# Fitting an antibody to a BglG family antiterminator

How do you grip a surface where charged side chains sit right beside greasy ones? Charges need partners to make up for the water they lose, while hydrocarbon needs a snug cover. Our site, on a bacterial BglG family transcriptional antiterminator, presents both across its helices and loops.

Here is the target: MVKNKTGVSLPEDEAGFIALHIVNAELNEEMPNIINITKVMQEILSIVKYHFKIEFSEESLHYYRFVTHLKFFAQRLFNGTHMESQDDFLLDTVKEKYHRTYECTKKIQTYIEREYEHKLTSDELLYLTIHIERVVKQA

And here is our starting antibody Fv: VH: QVQLQESGPGLVKPSETLSLTCTVSGFSVTDYFLHWVRQAPGKGLEWLGVISLSLKTRYNTPFTSRLTISVDTSKNQFSLKLSSVTAADTAVYYCARVFLTYFSHWGQGTLVTVSS VL: EIVLTQSPDFQSVTPKEKVTITCRASQSVGRKLHWYQQKPDQSPKLLIKHVSTLVSGIPSRFSGSGSGTDFTLTINSLEAEDAATYYCQQHLNYPRTFGQGTKLEIK

Backbone model:
């Protein structure tokens, strides 16, 4: 059972998290960005679907977790708050181990650079690659 | 903190090449698309061009034959060269950085006068 | 090329009045439309990004609205320090373009 307003019952992490953000005092700063955030999330989902030739099930917890992580990624992008940069060695390991998924992440980076003239950080690339790998592995 | 600073000669003779350098700090020139914008005295803002992360350039149509934008990664600088200048090229020249489709940071601007 | 046409070109205004500046695009720019303030002898300063998102540190008397081709910058209660030239800017297509500017002066 999910409510459209403040925090009474939150049966699912993703739905409850979205509702909680709407209630948060920062809602006014994020409301103007909702359209941009939604557009970025939809385009990333499309890139992943096409790259891996998969369909997402709206009943899948893995899908809802992935969408939630995309929302946070897009929010940080448009609010100008960045994940702290870490050593690039972890990204290099992930590139080797999950090379097909990293290729998908590079397509997402190309989209962001073209549409927003913004280079993703190593931590953002790592974040996307790990979460894409998780959602496609369960498919 | 992010800063951009234009430098170069303030006076250029007609038919010569206007050459400006933008020195940046607080970010790497390899991490952002970098733009030049100018403003003739008493006039509006005019976008000149951009250089991408892969060093590809795009110039505003009137300038495609005269404008060169380039990057010097070792000095963390990017530059503008405008050849065959006339009095119409007299302007304040700004370098600028884009973040998510808007010009988030601007240099202070430098006036270049084209006169004999 | 996407042409941005601002209205008015110039307005002399009394403090505390509401001021409305419009920007019309020759084709849809989505939400890649931004507003800048430029005071004499200064660089442009970003006021509003993505149509309606107020930049941190900008007074709340400034607001933006619109979509597609028609956009508005509003100053609800004009202050003397708001005397400046205001520009809209689109970032959807090359070349990137600015409106011609709207100059506000205090009566």

Every structure and binding outcome you will meet is computed, and none is measured. Numbering runs sequentially along each chain, without an antibody scheme. We compare each candidate with the parent, meaning the best design so far.

## 1. Heavy-chain F99T

Swap in heavy-chain F99T and we get a stronger predicted binder. In CDR-H3, phenylalanine rests against target G80, H82 and H118, and threonine trades that packing for a hydrogen bond to H118. Elsewhere, heavy-chain F33 picks up target E113, while light-chain Y94 loses its hydrogen bond to target E117. A small polar group seems to suit this spot, and the candidate becomes our parent.

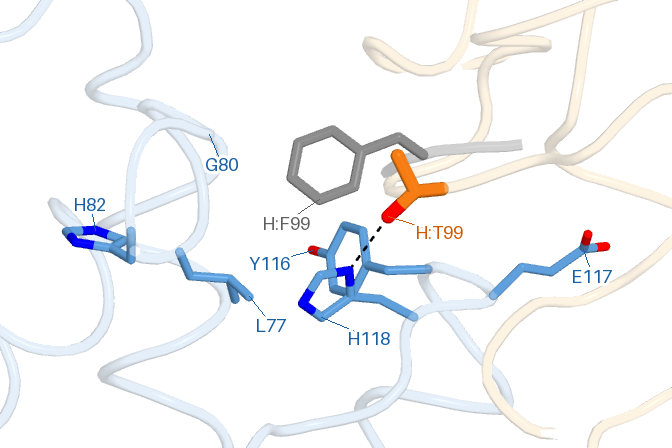
Heavy-chain F99T near target G80, H82 and H118, with the old side chain gray, the new one orange and target residues blue. Only one of the repeated predictions is pictured each time, with dashes for its possible hydrogen bonds; the text counts only contacts that most of the models share.

## 2. Heavy-chain T101K

Heavy-chain T101K is expected to weaken binding greatly. The parent's CDR-H3 threonine lies against target Y116, and their backbones share a hydrogen bond. With lysine, no reliable complex emerges, so we can only infer that a long, charged side chain fits poorly at such close quarters.

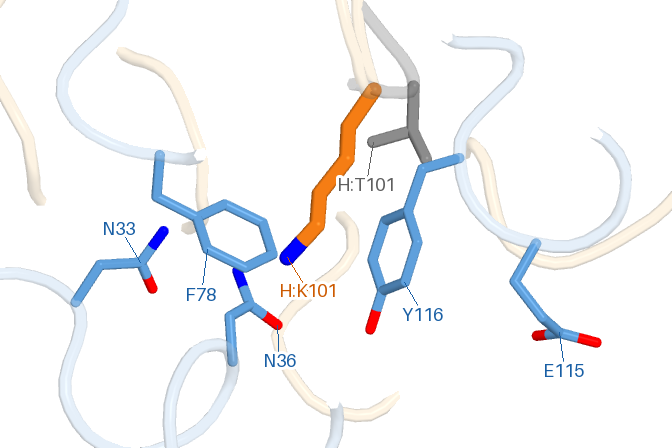
Heavy-chain T101K laid onto the parent's pose, near target F78, E115 and Y116.

## 3. Heavy-chain L100Q

Heavy-chain L100Q appears highly detrimental to predicted binding. This CDR-H3 leucine nestles among target L77, F78, Y116 and H118. The glutamine candidate cannot be placed with confidence, plausibly because burying an amide against this largely hydrophobic patch is costly.

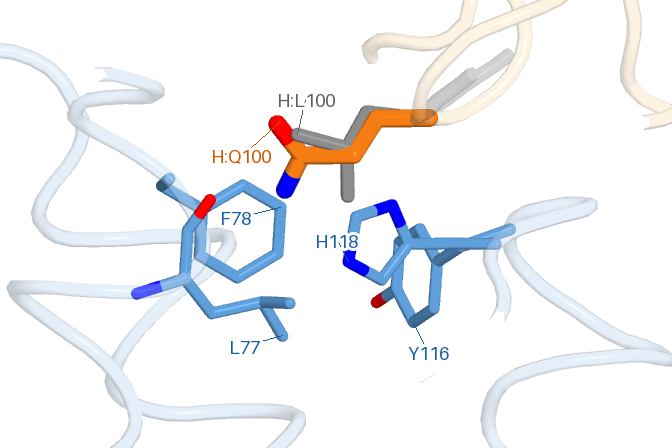
Heavy-chain L100Q laid onto the parent's pose, among target L77, F78, Y116 and H118.

## 4. Heavy-chain T101R

Relative to the parent, heavy-chain T101R sharply weakens the modelled association. Threonine's close fit against target Y116 gives way to an uncertain binding arrangement. Target E115 and E117 are nearby, but any attraction to them apparently fails to pay for arginine's bulk.

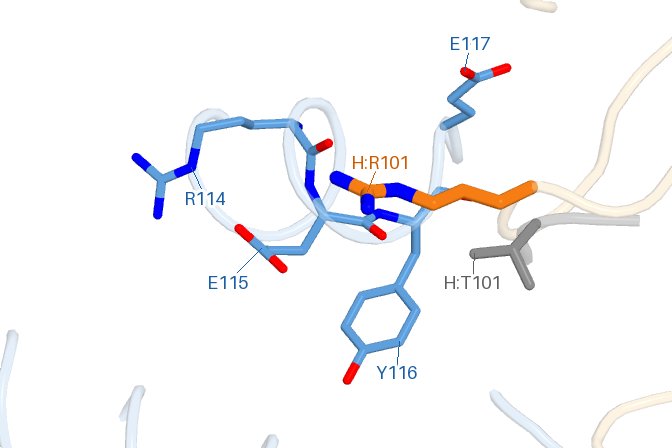
Heavy-chain T101R laid onto the parent's pose, beside target E115, Y116 and E117.

## 5. Light-chain R31N

For light-chain R31N, predicted binding deteriorates severely. The CDR-L1 arginine leans on I35 in a target helix, whereas the asparagine candidate has no dependable docking position. Perhaps asparagine offers too little nonpolar surface for that isoleucine.

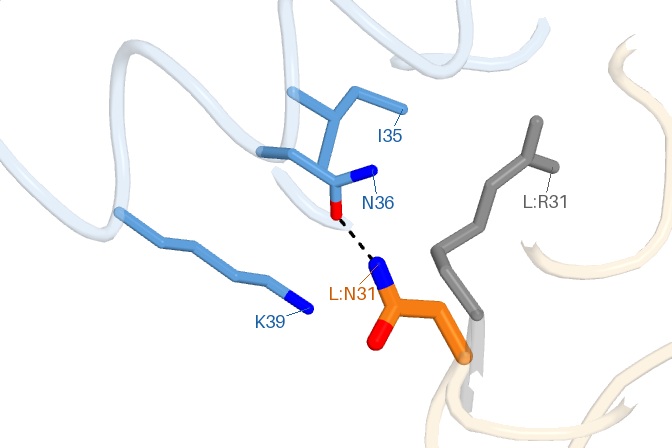
Light-chain R31N near target I35, N36 and K39.

## 6. Heavy-chain V98L

Put in heavy-chain V98L and the antibody ends up a far weaker binder in the prediction. This CDR-H3 valine touches target E117, and with leucine the complex is no longer well defined. The extra carbon and shifted branch may crowd the glutamate among its polar partners.

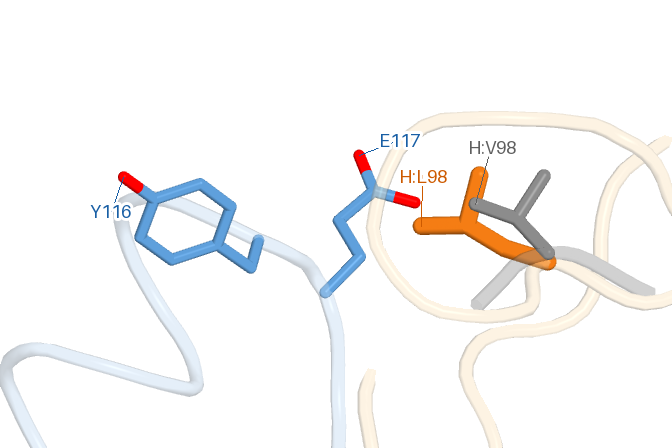
Heavy-chain V98L laid onto the parent's pose, beside target Y116 and E117.

## 7. Light-chain H91E

We expect light-chain H91E to weaken binding drastically. The CDR-L3 histidine sits against target E117 and hydrogen-bonds to it. We have no trustworthy structure for the replacement, but exchanging a glutamate's partner for another negative charge probably introduces repulsion.

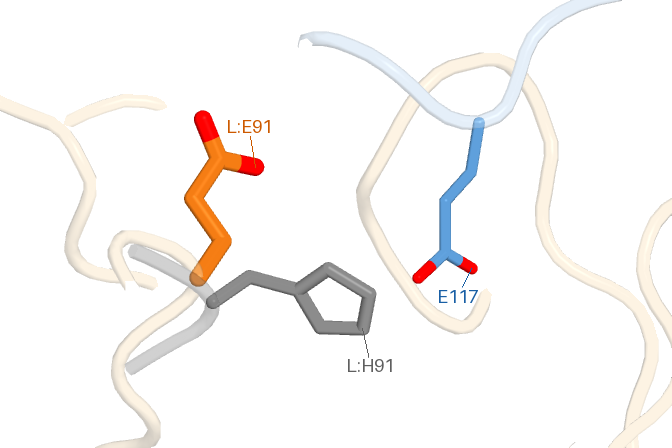
Light-chain H91E laid onto the parent's pose, beside target E117.

## 8. Light-chain R31T

Light-chain R31T appears beneficial to computed binding. Where arginine meets only target I35, threonine contacts P32, I35 and N36 and hydrogen-bonds to N36. Light-chain V51 also reaches target P32, although heavy-chain L100 loses its packing against target Y116.

Why might threonine fare so differently from asparagine? Both are small and polar, but threonine pairs its hydroxyl with a methyl group, which may suit this partly greasy helix. We carry it forward alongside heavy-chain F99T.

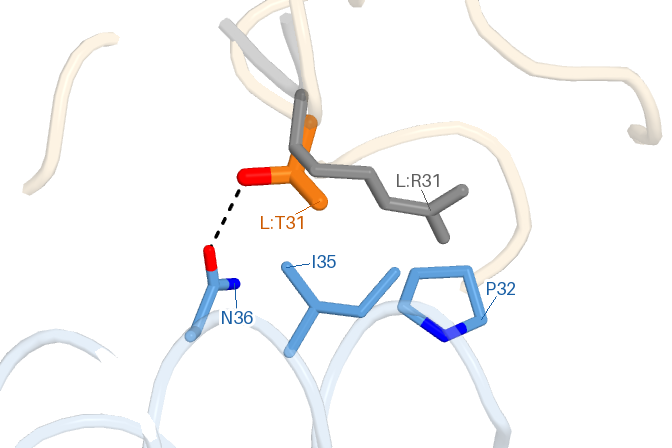
Light-chain R31T beside target P32, I35 and N36.

## 9. Heavy-chain D31P

Compared with the parent, heavy-chain D31P greatly weakens the predicted association. The CDR-H1 aspartate forms a salt bridge with target K119, which proline merely grazes. Heavy-chain L100 regains its packing on target Y116, but heavy-chain L53, heavy-chain T99 and light-chain H50 lose contacts with target E113, H118 and F78, respectively. Both the missing charge and a constrained backbone could contribute.

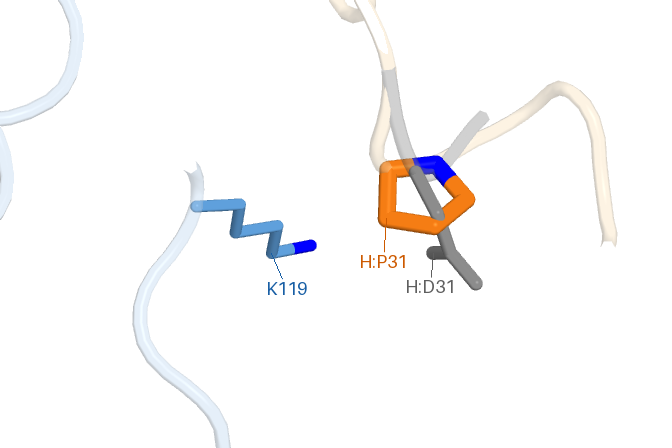
Heavy-chain D31P beside target K119.

## 10. Heavy-chain L100P

With heavy-chain L100P, modelled binding deteriorates steeply. Leucine covers target L77, F78 and H118 and makes a backbone hydrogen bond with target Y116. Proline yields no convincing complex. It has less reach, restricts the backbone and lacks an amide hydrogen, so it may disturb both kinds of contact.

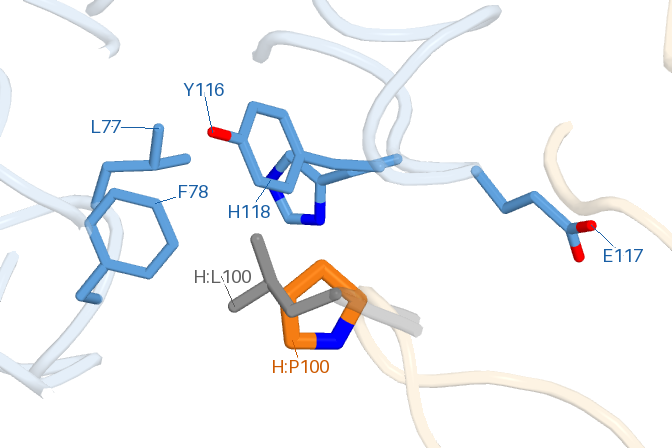
Heavy-chain L100P laid onto the parent's pose, near target L77, F78, Y116 and H118.

## 11. Heavy-chain L55G

Swap in heavy-chain L55G and the predicted binding comes out stronger. Neither residue at this CDR-H2 position touches the target consistently, so the contacts do not explain the gain. This candidate becomes the parent.

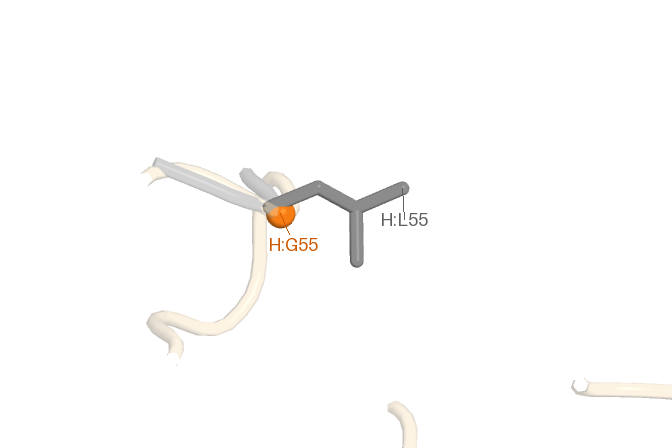
Heavy-chain L55G, with no target residue close enough to be drawn.

## 12. Light-chain K32N

Light-chain K32N is expected to weaken binding substantially. The CDR-L1 lysine forms a salt bridge with target E115, hydrogen-bonds to that residue's backbone and lies along target Y116. Asparagine keeps no lasting contact, presumably because it lacks both the charge and the length.

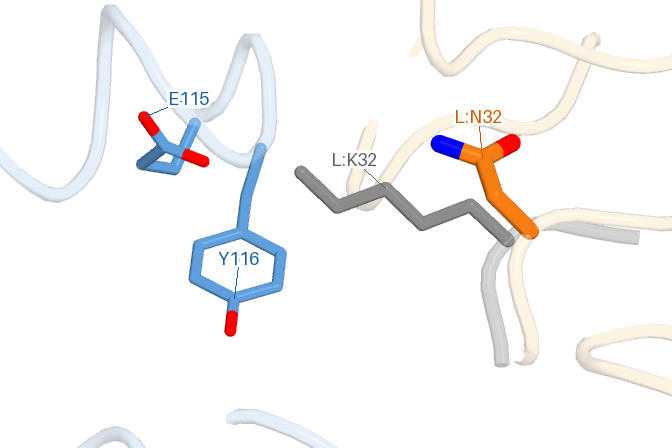
Light-chain K32N near target E115 and Y116.

## 13. Heavy-chain T99M

Heavy-chain T99M looks strongly detrimental to predicted binding. Threonine's hydrogen bond to target H118 disappears, and methionine only brushes target H82 and H118. Light-chain Y94 recovers its hydrogen bond to target E117, but heavy-chain L100 loses its backbone bond to target Y116. As with phenylalanine, a larger nonpolar group seems a poor substitute for the hydroxyl.

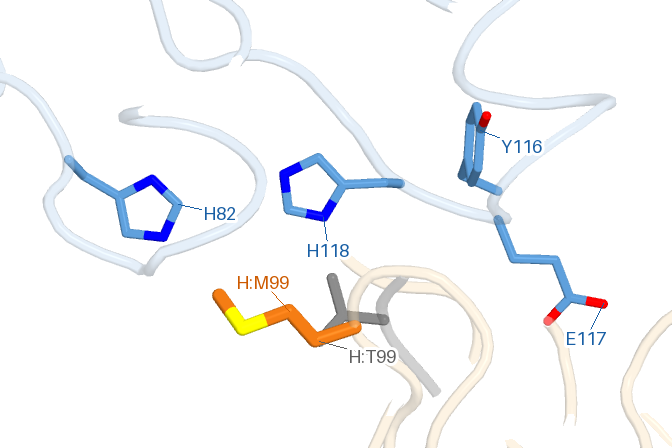
Heavy-chain T99M near target H82, Y116, E117 and H118.

## 14. Heavy-chain T101I

Relative to the parent, heavy-chain T101I leaves the computed association much weaker. Isoleucine preserves both the packing and the backbone hydrogen bond with target Y116. However, heavy-chain T99 loses its hydrogen bond to target H118, and light-chain K32 no longer rests on target Y116. Together with lysine and arginine, this suggests that extra bulk here unsettles the interface, even without a charge.

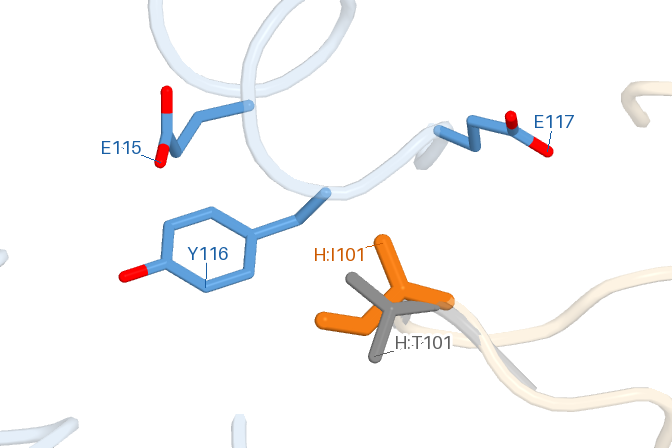
Heavy-chain T101I beside target E115, Y116 and E117.

## What this target wants

The best design overall combines heavy-chain F99T and L55G with light-chain R31T. It is predicted to bind far better than the start, with a confidently modelled interface.

Here is its sequence: VH: QVQLQESGPGLVKPSETLSLTCTVSGFSVTDYFLHWVRQAPGKGLEWLGVISLSGKTRYNTPFTSRLTISVDTSKNQFSLKLSSVTAADTAVYYCARVTLTYFSHWGQGTLVTVSS VL: EIVLTQSPDFQSVTPKEKVTITCRASQSVGTKLHWYQQKPDQSPKLLIKHVSTLVSGIPSRFSGSGSGTDFTLTINSLEAEDAATYYCQQHLNYPRTFGQGTKLEIK

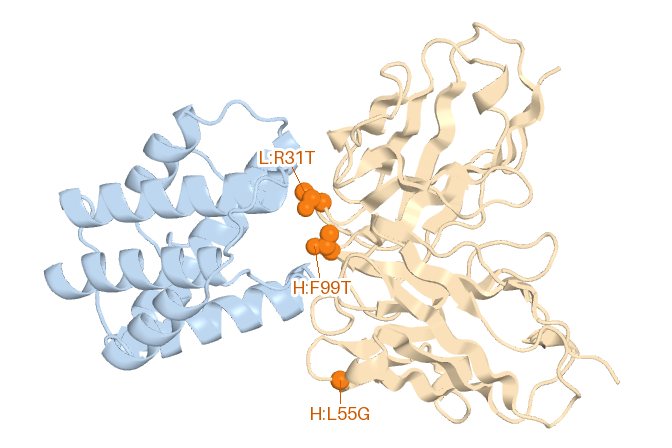
The whole final complex, with the target pale blue, the binder pale orange and the residues changed from the start as orange spheres.

The predictions favor surrounding target E117 with hydrogen-bonding histidines at heavy-chain 35 and light-chain 91, a positive arginine at light-chain 96, and packing from heavy-chain F33 and V98. They also favor matched charges nearby, with heavy-chain D31 facing target K119 and light-chain K32 facing target E115.

For the target's hydrophobic L77 and F78, they prefer leucine at heavy-chain 100, flanked by compact threonines that engage target H118 and Y116. Another threonine, at light-chain 31, suits the target helix bearing P32, I35 and N36. Glycine is preferred to leucine at heavy-chain 55, for reasons that remain unclear.

Finally, the predictions argue against added bulk at heavy-chain 98, 99 or 101, glutamine at heavy-chain 100, proline at heavy-chain 31 or 100, asparagine at light-chain 31 or 32, and a negative charge facing target E117.